# Reshaping an antibody against an L7Ae-family protein

Our starting design was an antibody Fv, predicted to lie with its heavy CDR-H3 loop along an exposed stretch of target backbone. The target was a ribosomal L7Ae/L30e/S12e/Gadd45 family protein from Alicyclobacillus sp. SO9, possibly just one domain of it.

Target: MIGLARKAGKVSVGSTASFAAVTNRSANAGLLAVDAGGNTSKKFRDKCAFYNIPLLEVFSKEELGRACGRNEATLVTVNDPGFAAKLIEYSGEN

Starting design: VH: QVQLQESGPGLVKPSETLSLTCTVSGYSIRDIAHLGWIRQPPGKGLEWIGSILFFDFLLYNPSLKTRVTISVDTSKNQFSLKLSSVTAADTAVYYCARARLTLNLRTYRLRLTIDIWGQGTMVTVSS VL: QSALTQPPSASGSPGQSVTISCTGTSSDVDRLYPVSWYQQHPGKAPKLMIYEDSKRPSGVPDRFSGSKSGNTASLTVSGLQAEDEADYYCSSRSRNSPFVFGGGTKLTVL

A model of the two together, with the target as the first chain:
């Protein structure tokens, strides 16, 4: 029950909000559904890479939706430096 | 480094609940991105059962979802599996495993890879 | 329901190269997600050999290499040695599961 949304505290959910959060530099990390459409996936990956935003590609639309209190979500950003730092720490292996 | 050790009864009766515990040492469970359970019936391949990601987000194999419960006890640094209503088909070696996030520095993409396995514990379902 | 298809067996003589394939057979994907390869000796836990299609973890010999093209991933073992005789599993994501495994390939060193 307690999931990603509670840990995140500050998220942008959905395509419009997530792209805006990346381009206005409020996003600290991105989440892209593994089953997102090809055009959407490419655009978001390109934006996150350009803005040096780590991009997590682990969850399906249904899983991301559940974490955010929705039926599904394709794009999410985490606008919280502490949570994003934790993701990077996990990736550092130790 | 991180070590994972499975424990629990090696024999379970049909229709009962299989209960296993994975004890994590060398690392706090709170600092592990993903812990999961995988099983292997004798002489057969590997099947993912379920995982907890990013501390408390639960995922289950759709074919087992109605029978699987995964839980974490952070005070004991333990990660547990319950599989209800077992049959002989649930006889297998059960592994706990850690996945880590890997960051591609060119694309900034984070992916999950299972990189550490426990030694495994055999569970037999028999009368 | 997603499946990864591997040949059930492969073989080679010492010093030769052997390639094991892993092909996505599910209608869920038109290309494989990143692929990992695991080696399993009898009675032992699997060991990670390749991740993200072609990367080797520290401690894995460079005679193990991986590649992926379209819907097929490949593990190549060059300079085959007796200790390479084991079961090999590919793993990837499906739409519905973060981890799915191929059926495994038994590699025999002749």

Numbering runs sequentially along each chain. Residues marked heavy or light are the antibody's, and the rest are the target's.

Heavy Y108 and heavy L110 paired backbone to backbone with L55, the latter also with E57. In CDR-H2, heavy F54 and F57 rested on F59, while light R93 formed a salt bridge with E63.

All the structures and effects here are computed predictions, plausible but never checked by experiment. Each variant was compared with the baseline, the best design so far, and its replacements were kept only if it ranked better.

## Heavy A to V at position 33, L to K at position 101, Y to Q at position 108

We began with heavy A33, which touched Y90, heavy L101, which sat against L56, Y90 and S91, and heavy Y108, which covered N52, I53 and P54. The variant ranked far worse, with no reliable placement on the target. A charge among nonpolar neighbours may have hurt, as may the lost ring, but neither was tested alone here.

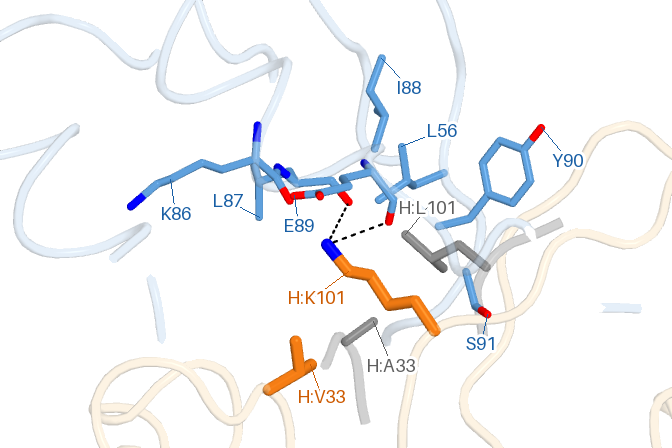
Heavy L to K at position 101 and A to V at position 33 near L56, Y90 and S91, with old side chains gray, new ones orange and target residues blue. Only one of the repeated predictions is pictured each time, with dashes for its possible hydrogen bonds; some don't hold up in repeat predictions, and the text doesn't count them.

## Heavy Y to V at position 108, light Y to M at position 33

Heavy Y108 lay over N52 to P54, and light Y33, in CDR-L1, touched V34 and hydrogen-bonded to its backbone. The predicted effect was strongly negative. No convincing complex emerged, and either missing tyrosine could have been responsible.

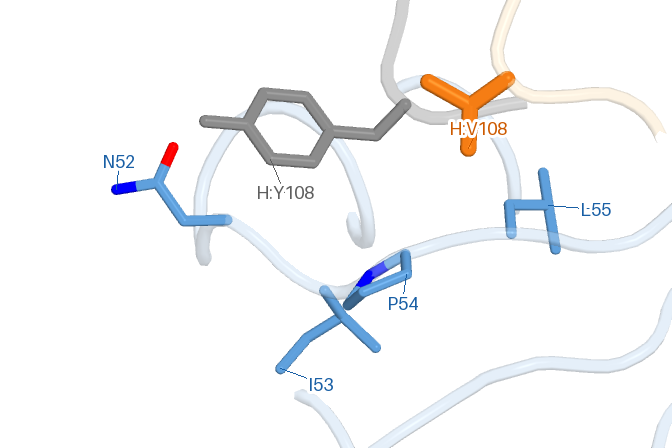
Heavy Y to V at position 108, beside N52, I53, P54 and L55.

## Heavy L to W at position 110

Now consider the middle of the backbone pairing, where heavy L110 nestled against L55 and L56. Tryptophan ranked worse. It kept the hydrogen bonds and also reached P54 and S91, so the contacts alone did not explain the loss. Perhaps its bulk strained the fit.

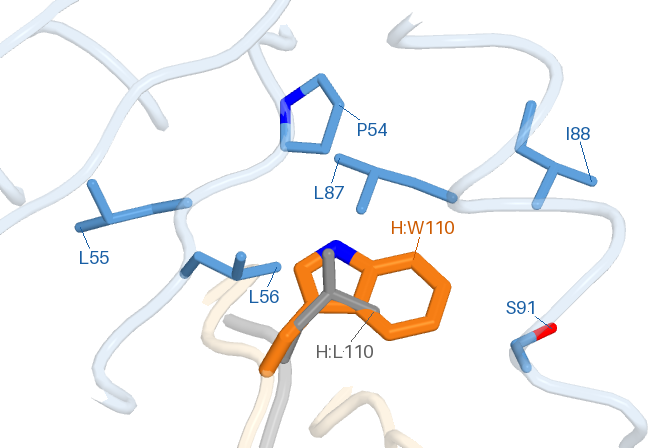
Heavy L to W at position 110, among P54, L55, L56 and S91.

## Heavy Y to S at position 108, L to Y at position 112, light Y to S at position 33

Here the tyrosines over P54 and V34 became serines, and heavy L112, which leaned on V58, became aromatic. This variant ranked much worse and had no dependable pose. Serine offers little nonpolar surface, though crowding at V58 was also possible.

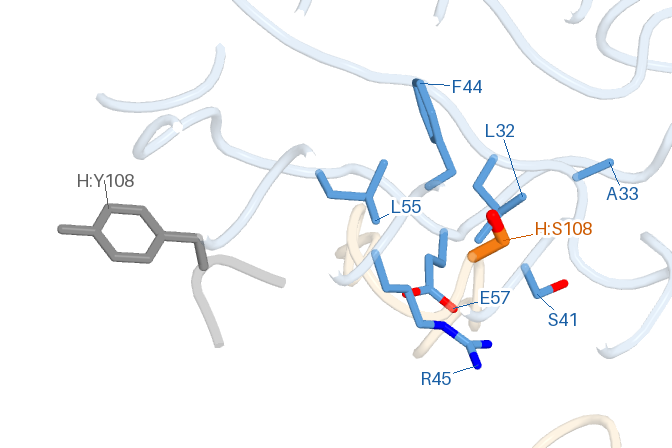
Heavy Y to S at position 108, laid onto the earlier design's pose, near F44, R45, L55 and E57.

## Heavy D to N at position 31, light R to K at position 95

Heavy D31, in CDR-H1, sat near the similarly charged E89, while light R95, in CDR-L3, formed a salt bridge with D35. The predicted effect was positive, giving us a new baseline. Heavy N31 only brushed E89 and Y90, light K95 gave up the bridge and grazed S60, and heavy V2 met N94. Relief of repulsion was a plausible reason, although the replacements came together.

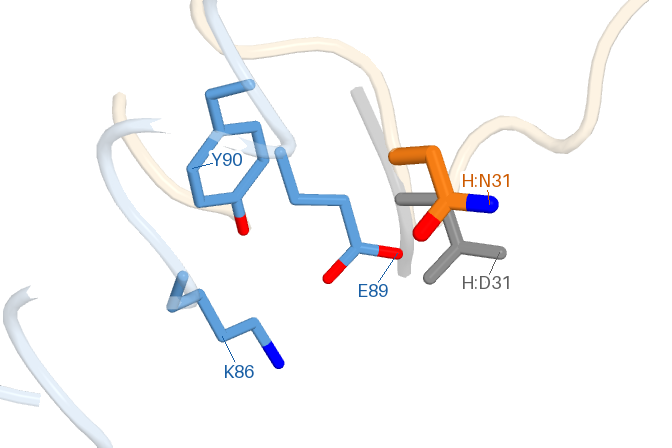
Heavy D to N at position 31, near K86, E89 and Y90.

## Heavy R to K at position 30, F to E at position 57, T to S at position 107

Heavy R30 and T107 made only glancing contact with Y90 and A49, respectively, whereas heavy F57 lay across F59, E63, R66 and A67. The ranking was far worse, and the antibody found no trustworthy position. Trading a well-packed ring for an acid beside E63 was the likeliest cause, though unproven.

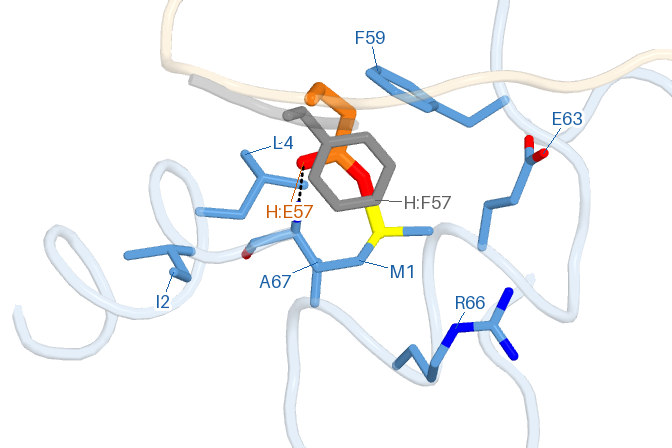
Heavy F to E at position 57, facing F59, E63, R66 and A67.

## Heavy Y to W at position 108

Back in CDR-H3, the tyrosine still covered N52, I53 and P54. With tryptophan the design ranked better and became the baseline. The partners and the backbone bond to L55 were unchanged, so the broader ring probably covered the same patch more fully.

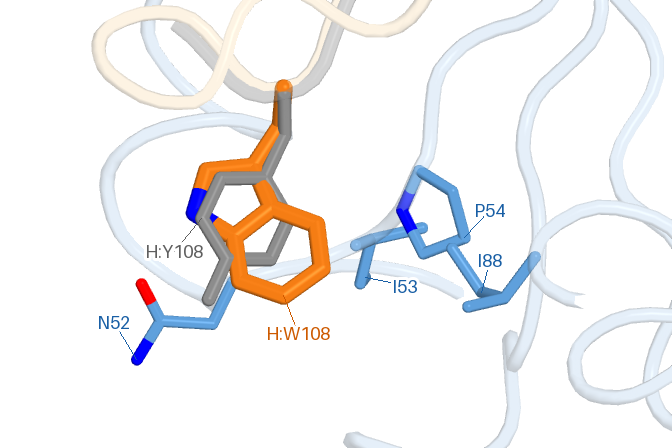
Heavy Y to W at position 108, beside N52, I53 and P54.

## Heavy T to H at position 102, L to E at position 105, light P to L at position 98

None of these CDR3 residues had a lasting contact with the target. The variant ranked better, and all three replacements entered the baseline. Heavy H102 skimmed Y90, light L98 skimmed V58, and heavy E105 stayed clear.

Notice what happened around them. Heavy I32 gained K86, heavy R100 gained S91, and heavy L101 moved from S91 to I88, while heavy A33 and F54 left Y90. The benefit may have been indirect, through loop shape.

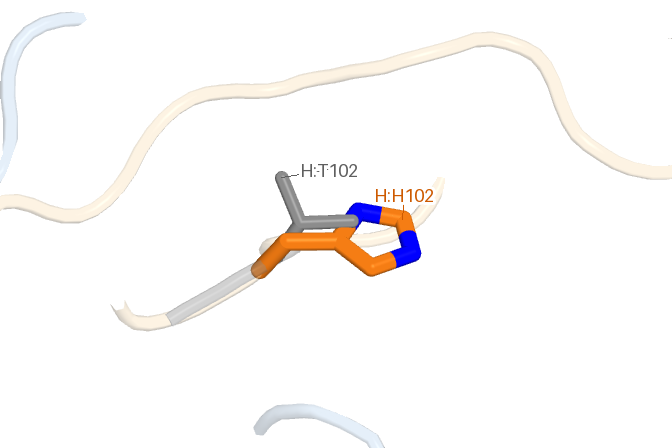
Heavy T to H at position 102, with no target residue close enough to draw.

## Heavy Y to N at position 27, I to A at position 32, W to L at position 108

Heavy Y27 grazed E93, heavy I32 rested on K86, and heavy W108 spanned N52 to P54. The predicted effect was roughly neutral. Both CDR-H1 positions lost contact, and heavy L108 kept N52, I53 and the backbone bond but dropped P54. A new salt bridge from heavy R30 to E89 may have compensated. Evidently a ring at heavy 108 was not indispensable in this setting.

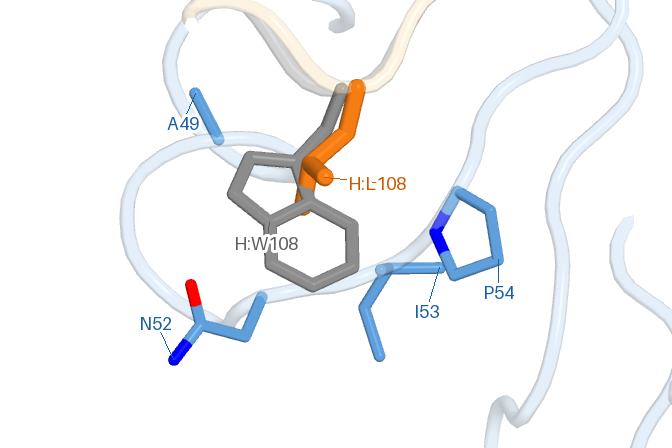
Heavy W to L at position 108, near A49, N52, I53 and P54.

## Heavy L to M at position 110

By now heavy L110 touched L56, I88 and Y90. Methionine left the ranking essentially unchanged. It kept the backbone bonds and L56, lost I88 and Y90, and small gains appeared elsewhere. A flexible nonpolar chain seemed an adequate substitute.

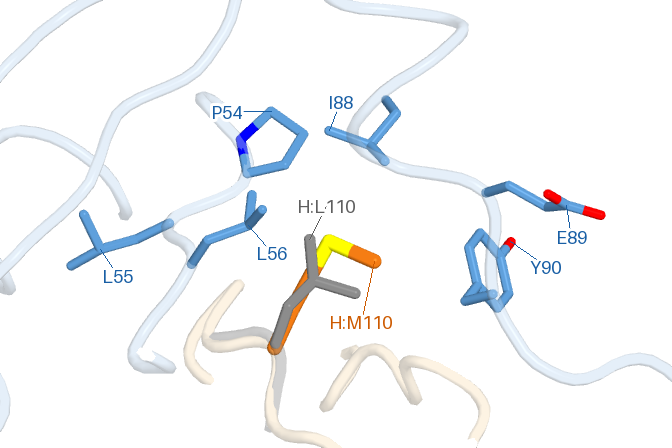
Heavy L to M at position 110, among L56, I88 and Y90.

## Heavy W to Y at position 108, L to F at position 110

This variant restored tyrosine over N52 to P54 and put a ring in place of the leucine against L56, I88 and Y90. It ranked worse. Heavy Y108 missed I53, while heavy F110 spread across P54, L56, L87, I88 and S91, and heavy L101 lost I88. Crowding would fit the earlier result with heavy W110, but undoing the favorable heavy W108 could also explain it.

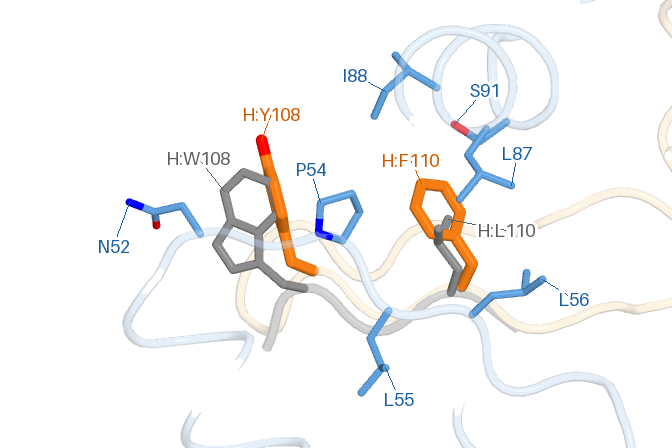
Heavy L to F at position 110 and W to Y at position 108, around P54, L56 and I88.

## Heavy L to R at position 101

Heavy L101 was tucked against I88 and Y90. Arginine had a strongly negative predicted effect. It only grazed I88, E89 and S91, and neighbouring contacts slipped, including heavy W108 on P54. This spot apparently needed nonpolar packing, and the nearby E89 provided no salt bridge to compensate.

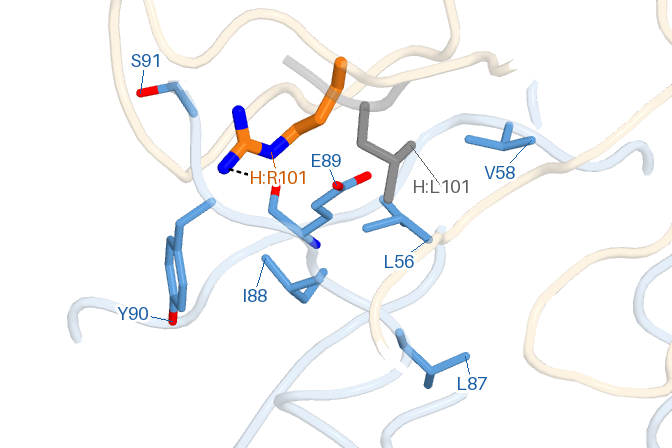
Heavy L to R at position 101, near I88, E89, Y90 and S91.

## Heavy R to Q at position 100, light R to L at position 93

Heavy R100 rested on S91. Light R93 touched V34, hydrogen-bonded to the V58 backbone and paired with E63. Replacing both ranked worse. Heavy Q100 brushed Y90 and N94, light L93 kept only V34, and the antibody shifted, drawing heavy F54 off F59. Losing the light chain's polar anchor may have let it slide.

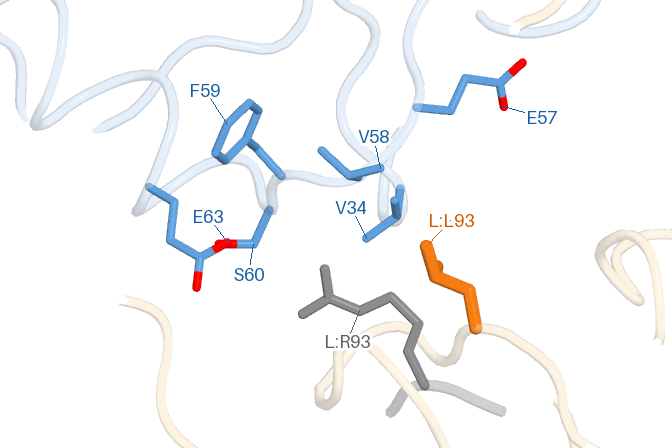
Light R to L at position 93, near V34, V58 and E63.

## Heavy L to I at position 101, L to I at position 103, light R to K at position 93

These replacements were conservative. Both heavy leucines touched Y90, heavy L101 also met I88, and light R93 linked V58 and E63. The predicted effect was negative. Heavy I101 now touched Y90 and S91, and heavy I103 touched I88 and S91. Light K93 bonded to the E57 backbone without bridging to E63, and again the pose moved. Charge alone may not have replaced arginine's geometry, though the isoleucines could share the blame.

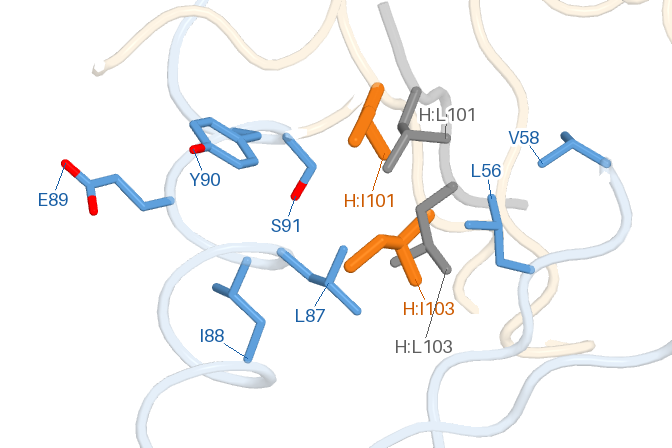
Heavy L to I at positions 101 and 103, near I88, Y90 and S91.

## Heavy L to Y at position 58, light K to H at position 95

Heavy L58 bonded to R66 through its backbone, and light K95 lightly touched D35, S60 and E63. The variant ranked about level with the baseline. Those contacts all persisted, suggesting that neither side chain contributed much.

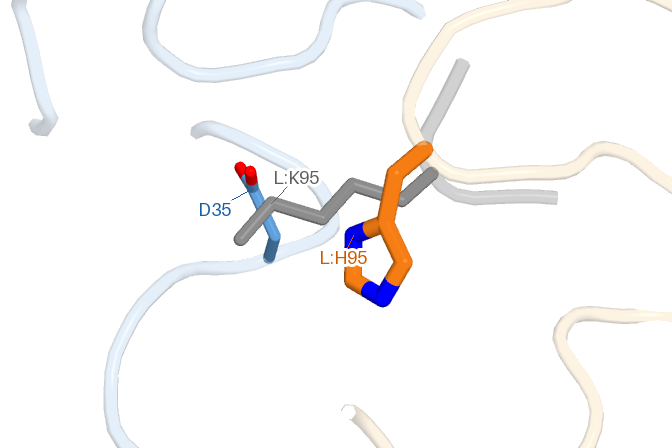
Light K to H at position 95, near D35.

## Heavy F to Y at position 54

Heavy F54 sat among L56, F59 and L87. Adding a hydroxyl made little predicted difference. The tyrosine kept F59 and L87, gained M1 and a hydrogen bond to the L87 backbone, and lost L56. Those gains and losses may have cancelled.

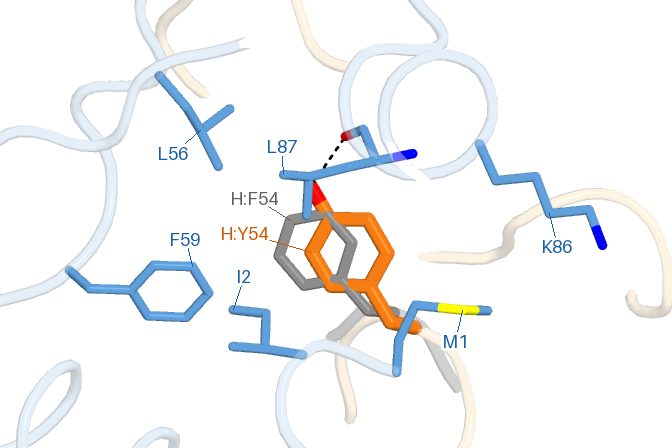
Heavy F to Y at position 54, among M1, L56, F59 and L87.

## The resulting design and the target's preferences

The best design carried heavy N31, H102, E105 and W108 with light K95 and L98. It ranked far better than the start, with a confidently predicted interface.

Final design: VH: QVQLQESGPGLVKPSETLSLTCTVSGYSIRNIAHLGWIRQPPGKGLEWIGSILFFDFLLYNPSLKTRVTISVDTSKNQFSLKLSSVTAADTAVYYCARARLHLNERTWRLRLTIDIWGQGTMVTVSS VL: QSALTQPPSASGSPGQSVTISCTGTSSDVDRLYPVSWYQQHPGKAPKLMIYEDSKRPSGVPDRFSGSKSGNTASLTVSGLQAEDEADYYCSSRSKNSLFVFGGGTKLTVL

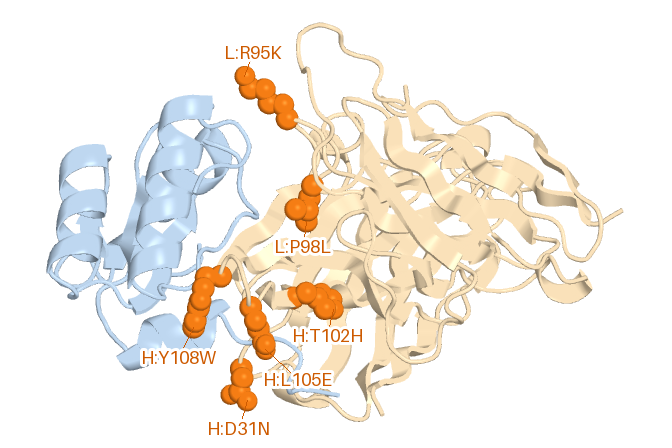
The whole final complex, target pale blue and binder pale orange, with side chains that differ from the start as orange spheres.

So what did the predictions favor? At the centre was CDR-H3 pairing with the backbone of L55 and E57, flanked by salt bridges from heavy R109 and R111 to E57. Heavy 108 suited a large hydrophobic side chain over N52 to P54, with tryptophan ahead of tyrosine. Heavy 110 suited leucine or methionine, and heavy 101 suited leucine against I88 and Y90.

Around that centre, the favored designs kept aromatics at heavy 54 and 57 against F59, and arginine at light 93 reaching E63. The predictions argued against arginine at heavy 101 and bulky rings at heavy 110. Less certainly, because other replacements came with them, they discouraged small or polar residues at heavy 108 and acids at heavy 31 or 57, beside the target's glutamates.